Editing an antibody Fv against TFB5

The surface this antibody covers is made of a short strand, the helices beside it and a charged C-terminal tail. It belongs to general transcription and DNA repair factor IIH subunit TFB5, from Dothideomycetidae. All structures and outcomes here come from computation, not from measurement.

Target sequence: MPRAVAGVLVECDPSIKAILIKIDTEHNHDFIVEDIDDEHVLVKNMKQDELKRLLKEALKDTVKEPEEGSESD

Starting Fv: VH: QVQLVQSGAEVKKPGASVKVSCKGSGYNFFQLALHWVRQAPGQRLEWIGEIDPELGETKYNQKFKGRVTLTVDISASTAYMELSSLRSEDTAVYYCARQKNWSSNTFDIWGQGTLVTVSS VL: DVVMTQSPLSLPVTPGEPASISCRSSQSLLNKLGNNALNWYLQKPGQSPQLLIYGASKRASGVPDRFSGSGSGTDFTLKISRVEAEDVGVYYCMQGIQLPLTFGQGTKVEIK

The two are predicted to dock like this:
């Protein structure tokens, strides 16, 4: 079975892209295949969900959730 | 082109349930969260909840807690919203909307809407 | 919940003239990244909402430059420099800083 070579194109605002690049640098460049432009990066297919989880952790205080039986997020 | 196509209008009686589908095409359905928003006649838009298809995570407006369930079928590129214990005040147009990117609550693509009418 | 308040609720306009819509939030929409989590949507008659402005001031793809957004914190403004007939509909602001996500009442723009 042929494998996709290009990865997953991720659109993000420049501030978000900066965070993604920082995460990639901290993880030995394990996530980003190519920095495309100010609002796009190409991410390895098999690493997309891990990068998204790390991003959400880095951003956990930017969207507030109501307290409904949970203290975390 | 990027599209969200919803299932057709529904007429329901109080106490029933409704399940609205939202099929995405023209983009990587797996990658971006989907939100559900409704609009009762002449009223403002009201956020119902969101689902991240990749991470399997849901978040709900507390107003609907216990009555709404959001699911996805990734292989069919389709999201579903099920609302149970319907009341007449649930009569509204229900929209699905795509989150623009991974982090912001910005809806750049909207479905055409599904009218759900609840009457006895 | 964050309360979003728009004014005016009805805005009759003459084509070619400017229009301005105010949106205020009950708490600051400025997130920790320094971005305002404020969006503007237009719902034309019989259509779904469409994104006009995000991040308080950024135009969405395909949105004409006669639309501009401004403001920070709790006070935001949408301006249309020269209203065209196709701009009629209901304009909503929405906050993205806190769940549940909430919308303003809407401002109905119509040709007088």
């Amino acid at each position: 079975m042929p494998r996709a070579v290009a990865g997953v194109l991720v659109e993000c605002d420049p501030s978000i892209k900066a965070i993604l690049i920082k995460i990639d640098t901290e993880h030995n460049h394990d996530f980003i295949v190519e920095d495309i432009d100010d609002e796009h990066v190409l991410v390895k297919n098999m690493k997309q969900d891990e990068l998204k989880r790390l991003l959400k952790e880095a951003l956990k205080d930017t969207v507030k959730e109501p307290e409904e039986g949970s203290e975390s997020d | 082109q990027v599209q969200l196509v919803q299932s057709g209008a529904e007429v329901k009686k109080p106490g029933a349930s409704v399940k609205v589908s939202c099929k995405g095409s023209g983009y990587n359905f797996f990658q971006l969260a989907l939100h559900w928003v409704r609009q009762a006649p002449g009223q403002r838009l009201e956020w119902i909840g969101e689902i991240d298809p990749e991470l399997g995570e849901t978040k709900y407006n507390q107003k609907f807690k216990g009555r709404v369930t959001l699911t996805v079928d990734i292989s069919a590129s389709t999201a579903y919203m099920e609302l149970s214990s319907l009341r007449s005040e649930d009569t509204a147009v229900y929209y699905c909307a795509r989150q623009k990117n991974w982090s912001s609550n910005t809806f750049d693509i909207w479905g055409q809407g599904t009218l759900v009418t609840v009457s006895s | 919940d964050v309360v979003m308040t728009q004014s005016p609720l009805s805005l009759p306009v003459t084509p070619g003239e400017p229009a301005s819509i105010s949106c205020r939030s009950s708490q600051s929409l400025l997130n920790k990244l320094g971005n305002n989590a404020l969006n503007w949507y237009l719902q034309k008659p019989g259509q779904s909402p469409q994104l006009l402005i995000y991040g308080a001031s950024k135009r969405a793809s395909g949105v004409p430059d006669r639309f501009s957004g401004s403001g920070s914190g709790t006070d935001f403004t949408l301006k249309i420099s020269r209203v065209e007939a196709e701009d009629v509909g209901v304009y909503y602001c929405m906050q993205g800083i806190q769940l549940p996500l909430t919308f303003g009442q809407g401002t109905k723009v119509e040709i007088k």

Heavy- and light-chain residues carry the prefixes H: and L:, and residues without a prefix belong to the target. Numbering is sequential along each chain rather than by an antibody scheme. Each variant is made from the running best, initially the starting Fv, and compared with it.

Variant 1. L:Y54Q changes a framework tyrosine that grazes D13 and E39, and L:Q98Y replaces a CDR-L3 glutamine lying against K64. Predicted affinity holds steady, and neither edit is kept. Neither new residue keeps a stable contact, while L:K58 gains a salt bridge to E39, so small losses and gains may cancel.

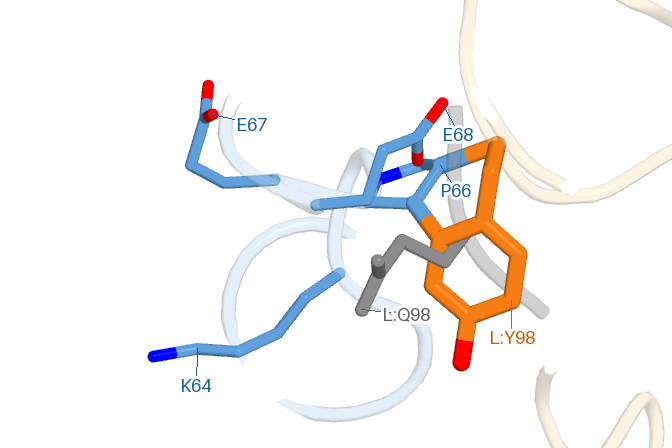
L:Q98Y near K64, P66, E67 and E68, with the old side chain gray, the new one orange and target residues blue. Each close-up shows one of several predicted models, with close polar atoms joined by dashes; a bond that most other predictions lack is treated as absent in the text.

Variant 2. H:Q31M replaces a CDR-H1 glutamine that hydrogen-bonds to the L9 backbone and, through its own backbone, to K52. L:I97T alters a CDR-L3 residue paired backbone to backbone with K64. Computed binding is about the same, so both are dropped. Methionine trades the hydrogen bonds for packing on V8, and threonine keeps the K64 bond. Elsewhere, H:N101 gains a bond to D13 and H:E54 loosens its hold on Q48 and D49, apparently an even exchange.

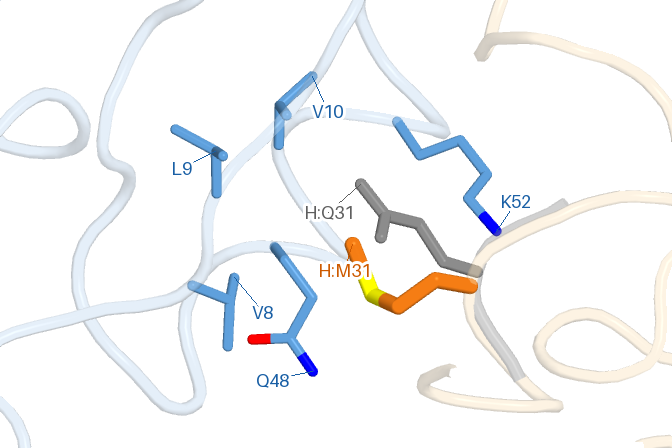
H:Q31M with V8, L9, V10, Q48 and K52.

Variant 3. L:I97L changes the same backbone partner of K64, this time alone. Predicted affinity hardly moves, and isoleucine stays. The bond survives, though L:L33 slips off T62. A main-chain contact probably cares little which of these side chains is attached.

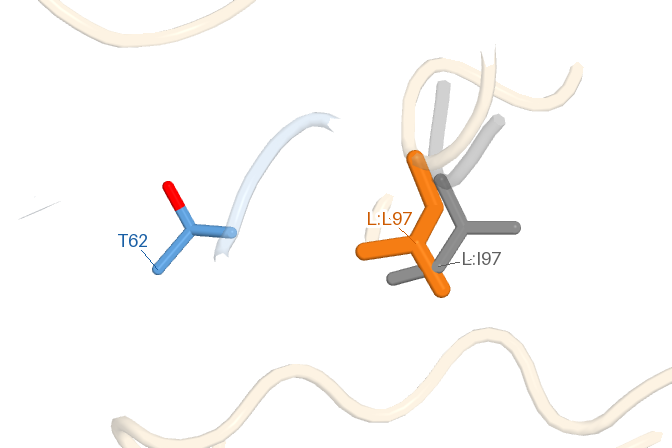
L:I97L beside T62.

Variant 4. L:N35Y puts a ring in place of a CDR-L1 asparagine that hydrogen-bonds to S15. With computed binding level, the edit is set aside. Tyrosine only brushes D13, which suggests that the S15 bond is dispensable.

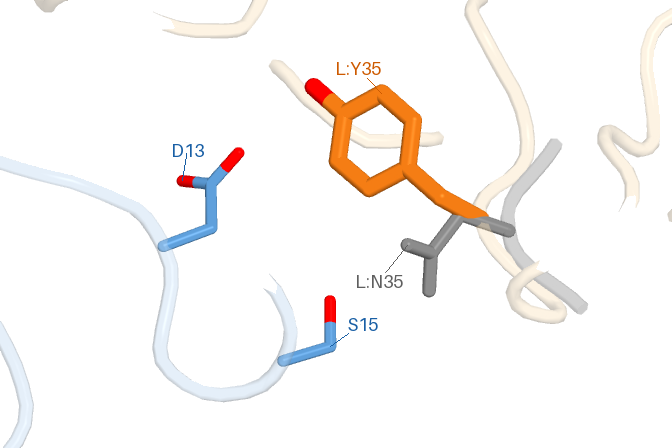
L:N35Y near D13 and S15.

Variant 5. H:E54S shortens a CDR-H2 glutamate that salt-bridges K52, rests on Q48 and D49, and bonds to the D49 backbone despite their like charges. L:L99V trims a CDR-L3 leucine that contacts V63, E65 and P66 and pairs with the K64 backbone. Predicted affinity is essentially unchanged, and the running best stands. Serine hydrogen-bonds to D49 and K52, while valine keeps only P66 and the K64 bond. Relief from repulsion may be offset by the lost packing and salt bridge.

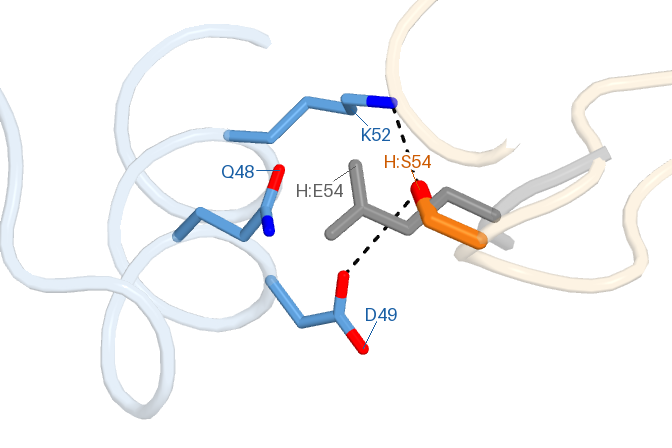
H:E54S with Q48, D49 and K52.

Variant 6. H:E54Q neutralizes that same glutamate beside Q48, D49 and K52, and H:N105Y enlarges a CDR-H3 residue that just reaches V63. Computed binding goes up, and this becomes the running best. Glutamine packs against and hydrogen-bonds with all three neighbors, and tyrosine settles on V63. Removing the charge near D49 while keeping the reach that serine lacks is a plausible benefit, but this variant cannot separate the two edits.

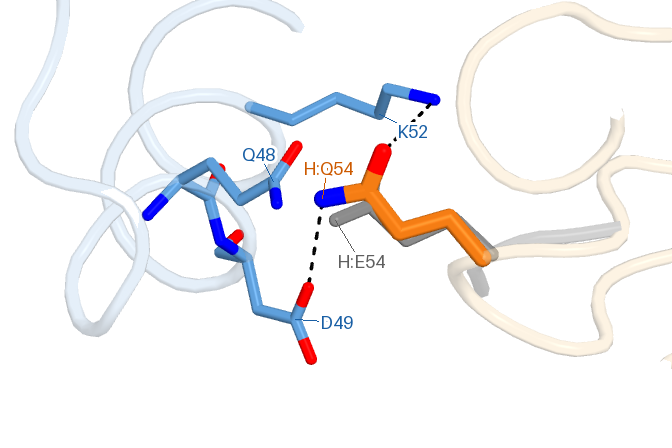
H:E54Q with Q48, D49 and K52.

Variant 7. H:D52W replaces the CDR-H2 aspartate that salt-bridges K52 and K56, and H:W102I replaces the CDR-H3 tryptophan nestled among V10, Q48, L51, K52 and L55. Predicted affinity falls sharply, and both are rejected. The complex cannot be modelled reliably, so the new contacts are unknown. Losing the charge pairs, losing the large ring or crowding H:52 could each contribute.

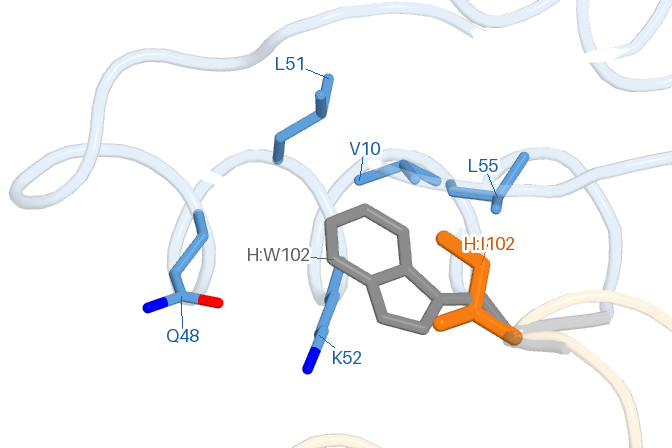
H:W102I with V10, Q48, L51, K52 and L55.

Variant 8. H:N101Q lengthens a CDR-H3 asparagine that now rests on E11. Computed binding stays level, and the edit is not kept. Glutamine lies against C12 and D13 and hydrogen-bonds to the D13 side chain and backbone, while H:S103 shifts from I16 to L55. The contacts do not explain why the added bonds bring no gain.

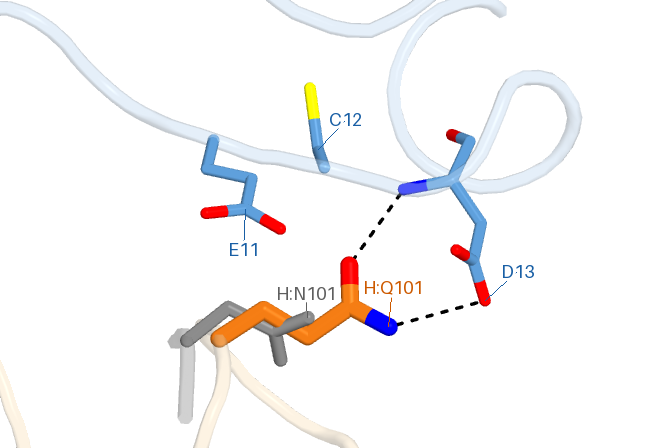
H:N101Q beside E11, C12 and D13.

Variant 9. H:F30Y adds a hydroxyl to a CDR-H1 phenylalanine that skims Q48 and D49. Predicted affinity rises, and the edit joins the running best. Tyrosine packs against both and hydrogen-bonds to D49, although H:Q54 gives up its packing on Q48. The hydroxyl likely anchors a previously loose ring to the carboxylate.

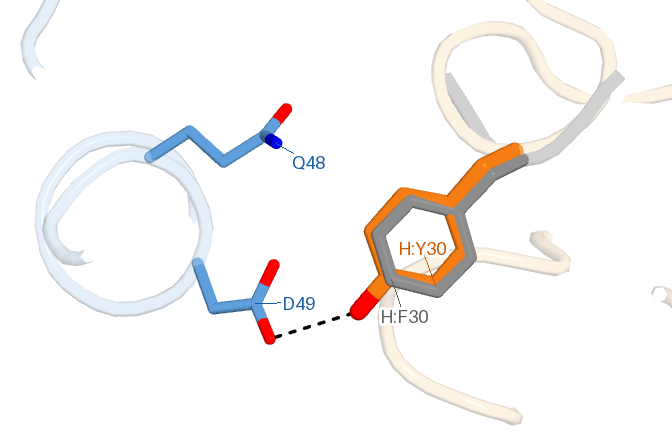
H:F30Y beside Q48 and D49.

Variant 10. H:A33S in CDR-H1 and L:A60F in CDR-L2 change two alanines with no lasting target contact. Computed binding shows no real change, and both alanines stay. The new side chains also fail to engage the target, which probably accounts for the result.

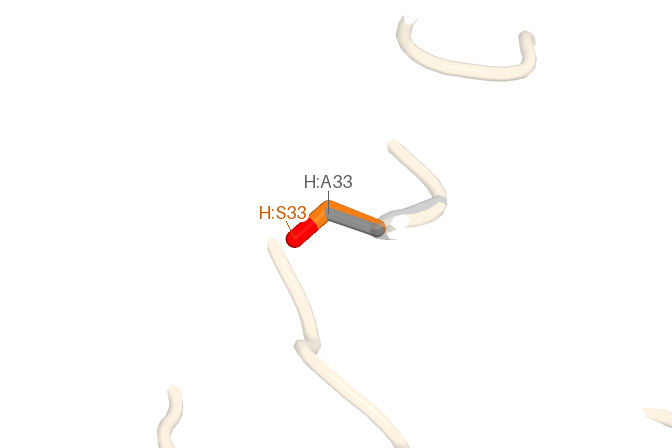
H:A33S, with no target residue close enough to draw.

Variant 11. H:N101Q is tried on the updated running best, where the asparagine only grazes E11, C12 and D13. Predicted affinity is again flat, and asparagine remains. Glutamine makes the same contacts as before, and H:S103 again leaves I16 for L55. Its bonds to D13 may do little more than replace bonds to water.

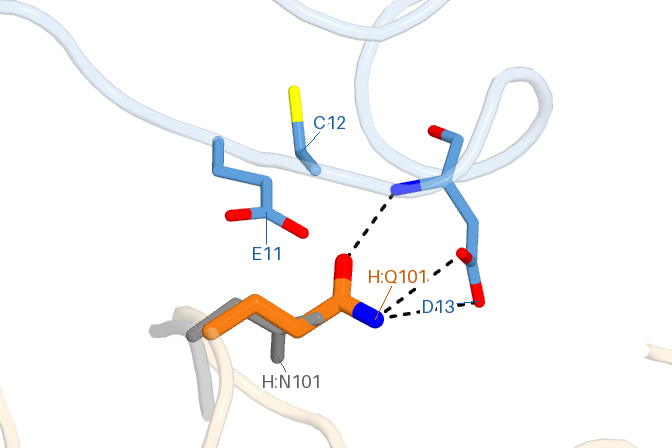
H:N101Q with E11, C12 and D13.

Variant 12. H:S103G removes a CDR-H3 side chain lying on I16, and L:N35L replaces the asparagine bonded to S15. Computed binding goes up, and both are carried forward. The new residues make only glancing contact, but CDR-H3 settles differently: H:W102 leaves Q48 and forms a backbone-to-backbone bond with E11, while H:N101 packs against C12 and bonds to D13. Glycine's flexibility may let the loop fit the strand more closely, though neither edit is tested alone.

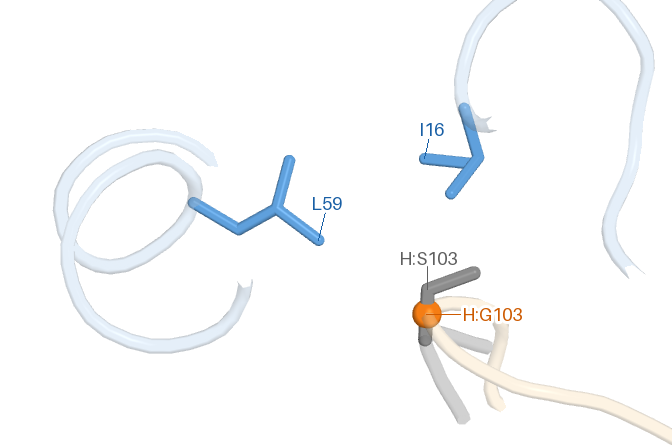
H:S103G near I16 and L59.

Variant 13. H:Y30F takes the hydroxyl from the tyrosine that lies on Q48 and bonds to D49, and H:S104G removes a CDR-H3 serine bonded to D13. Predicted affinity falls, and the pair is discarded. Phenylalanine returns to a loose contact, glycine has no stable partner, and H:Q54 loses its bond to Q48. The missing tyrosine hydroxyl probably contributes, given variant 9, but the serine's share is unknown.

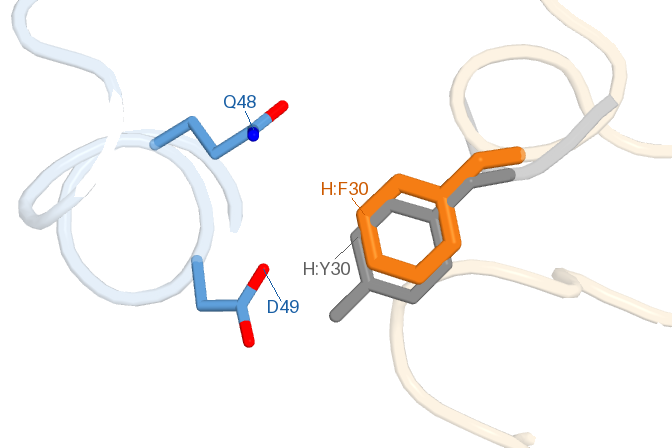
H:Y30F beside Q48 and D49.

Variant 14. H:L32Q puts a polar side chain in place of a CDR-H1 leucine that scarcely reaches K52. Computed binding goes down, so leucine stays. Glutamine finds no steady partner, H:Q31 loses V8 and H:N101 loses its D13 bond, though L:K58 gains a salt bridge to D13. The leucine may work indirectly, by supporting the neighboring loops.

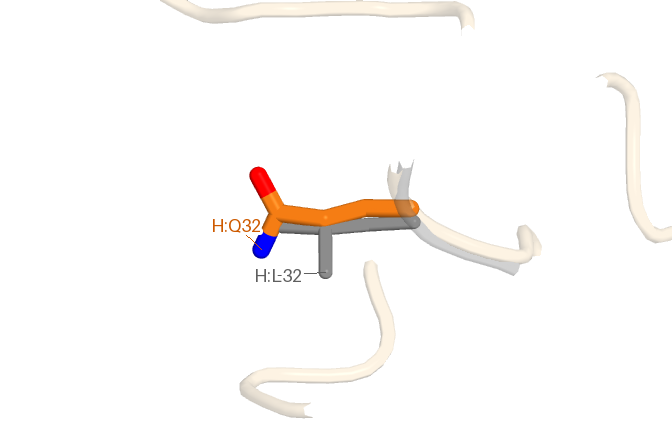
H:L32Q, with no target residue near enough to show.

Variant 15. H:E57D shortens a CDR-H2 glutamate paired with K56. Predicted affinity remains about where it was, and the edit is dropped. Aspartate makes the same salt bridge, so either length of acid seems to serve.

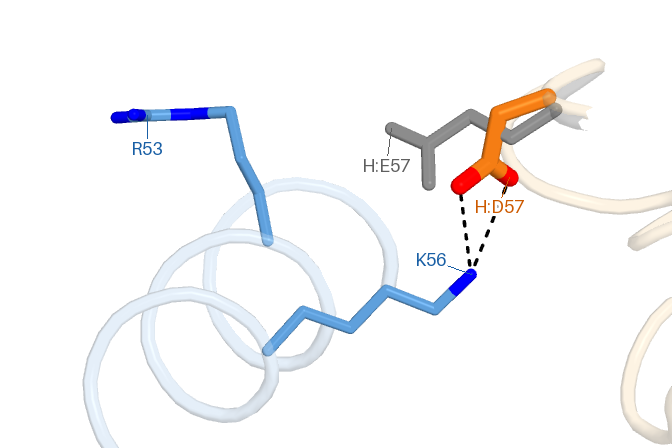
H:E57D near R53 and K56.

Variant 16. H:W102V shrinks the tryptophan that now contacts V10, L20, L51, K52 and L55 and pairs with the E11 backbone. Computed binding goes down steeply, and tryptophan is retained. Valine keeps the backbone bond but reaches only V10, and H:Q31, H:Q54 and H:S104 also lose contacts. This largely hydrophobic pocket appears to need a big side chain, which also fits variant 7.

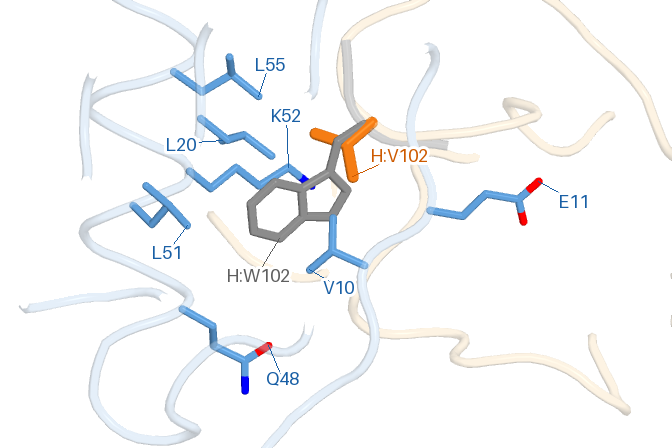
H:W102V with V10, E11, L20, Q48, L51, K52 and L55.

Variant 17. H:Y105K exchanges the tyrosine resting on V63 for lysine. Predicted affinity is little changed, and the running best stands. Lysine only brushes V63, and both the H:Q54 bond to Q48 and the L:K58 bridge to E39 disappear. The ring seems to add little, hinting that H:E54Q matters more in variant 6.

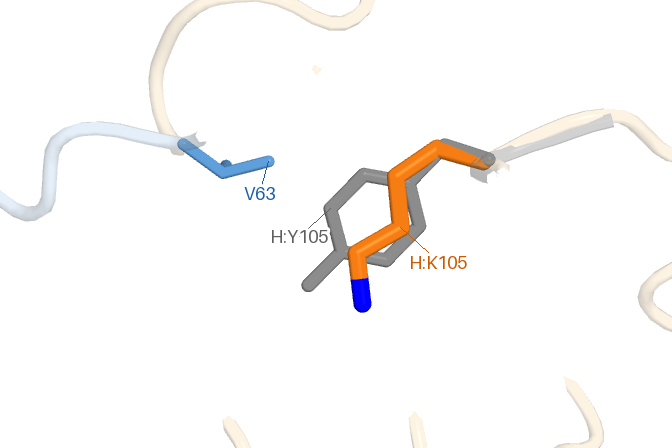
H:Y105K beside V63.

The best design overall is variant 12, which carries H:F30Y, H:E54Q, H:S103G, H:N105Y and L:N35L. Its predicted affinity is far above that of the starting Fv, and its interface is modelled with confidence.

Final Fv: VH: QVQLVQSGAEVKKPGASVKVSCKGSGYNFYQLALHWVRQAPGQRLEWIGEIDPQLGETKYNQKFKGRVTLTVDISASTAYMELSSLRSEDTAVYYCARQKNWGSYTFDIWGQGTLVTVSS VL: DVVMTQSPLSLPVTPGEPASISCRSSQSLLNKLGLNALNWYLQKPGQSPQLLIYGASKRASGVPDRFSGSGSGTDFTLKISRVEAEDVGVYYCMQGIQLPLTFGQGTKVEIK

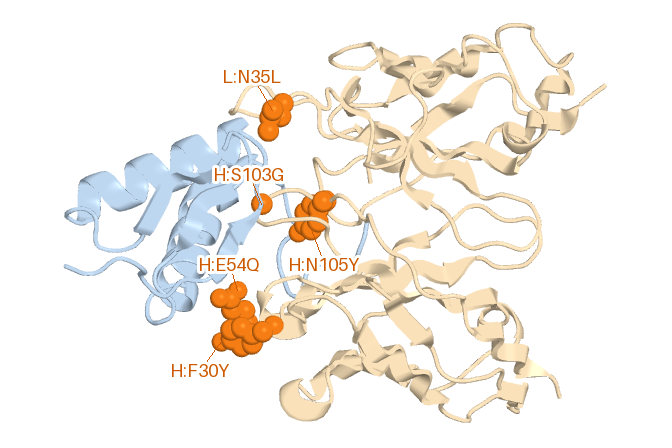
The whole final complex, with the target pale blue, the binder pale orange and side chains that differ from the start as orange spheres.

Against this target, the predictions favor a large aromatic anchor at H:W102, filling the pocket lined by V10, L20, L51, K52 and L55. Beside Q48 and D49 they favor neutral hydrogen-bonding side chains long enough to pack, as H:Y30 and H:Q54 are. They also favor H:G103 with L:L35, known only as a pair, and leucine over glutamine at H:32.

The best design keeps acids at H:52 and H:57 facing the lysine-bearing helix, and lysines at H:59 and H:100 facing E65 and E11. CDR-L3 holds K64 through its backbone and tolerates the side-chain changes tried, while extra bonds from H:101 to D13 bring no predicted gain. The predictions argue against shrinking H:W102, putting glutamine at H:32, or stripping the hydroxyls from H:Y30 and H:S104 together.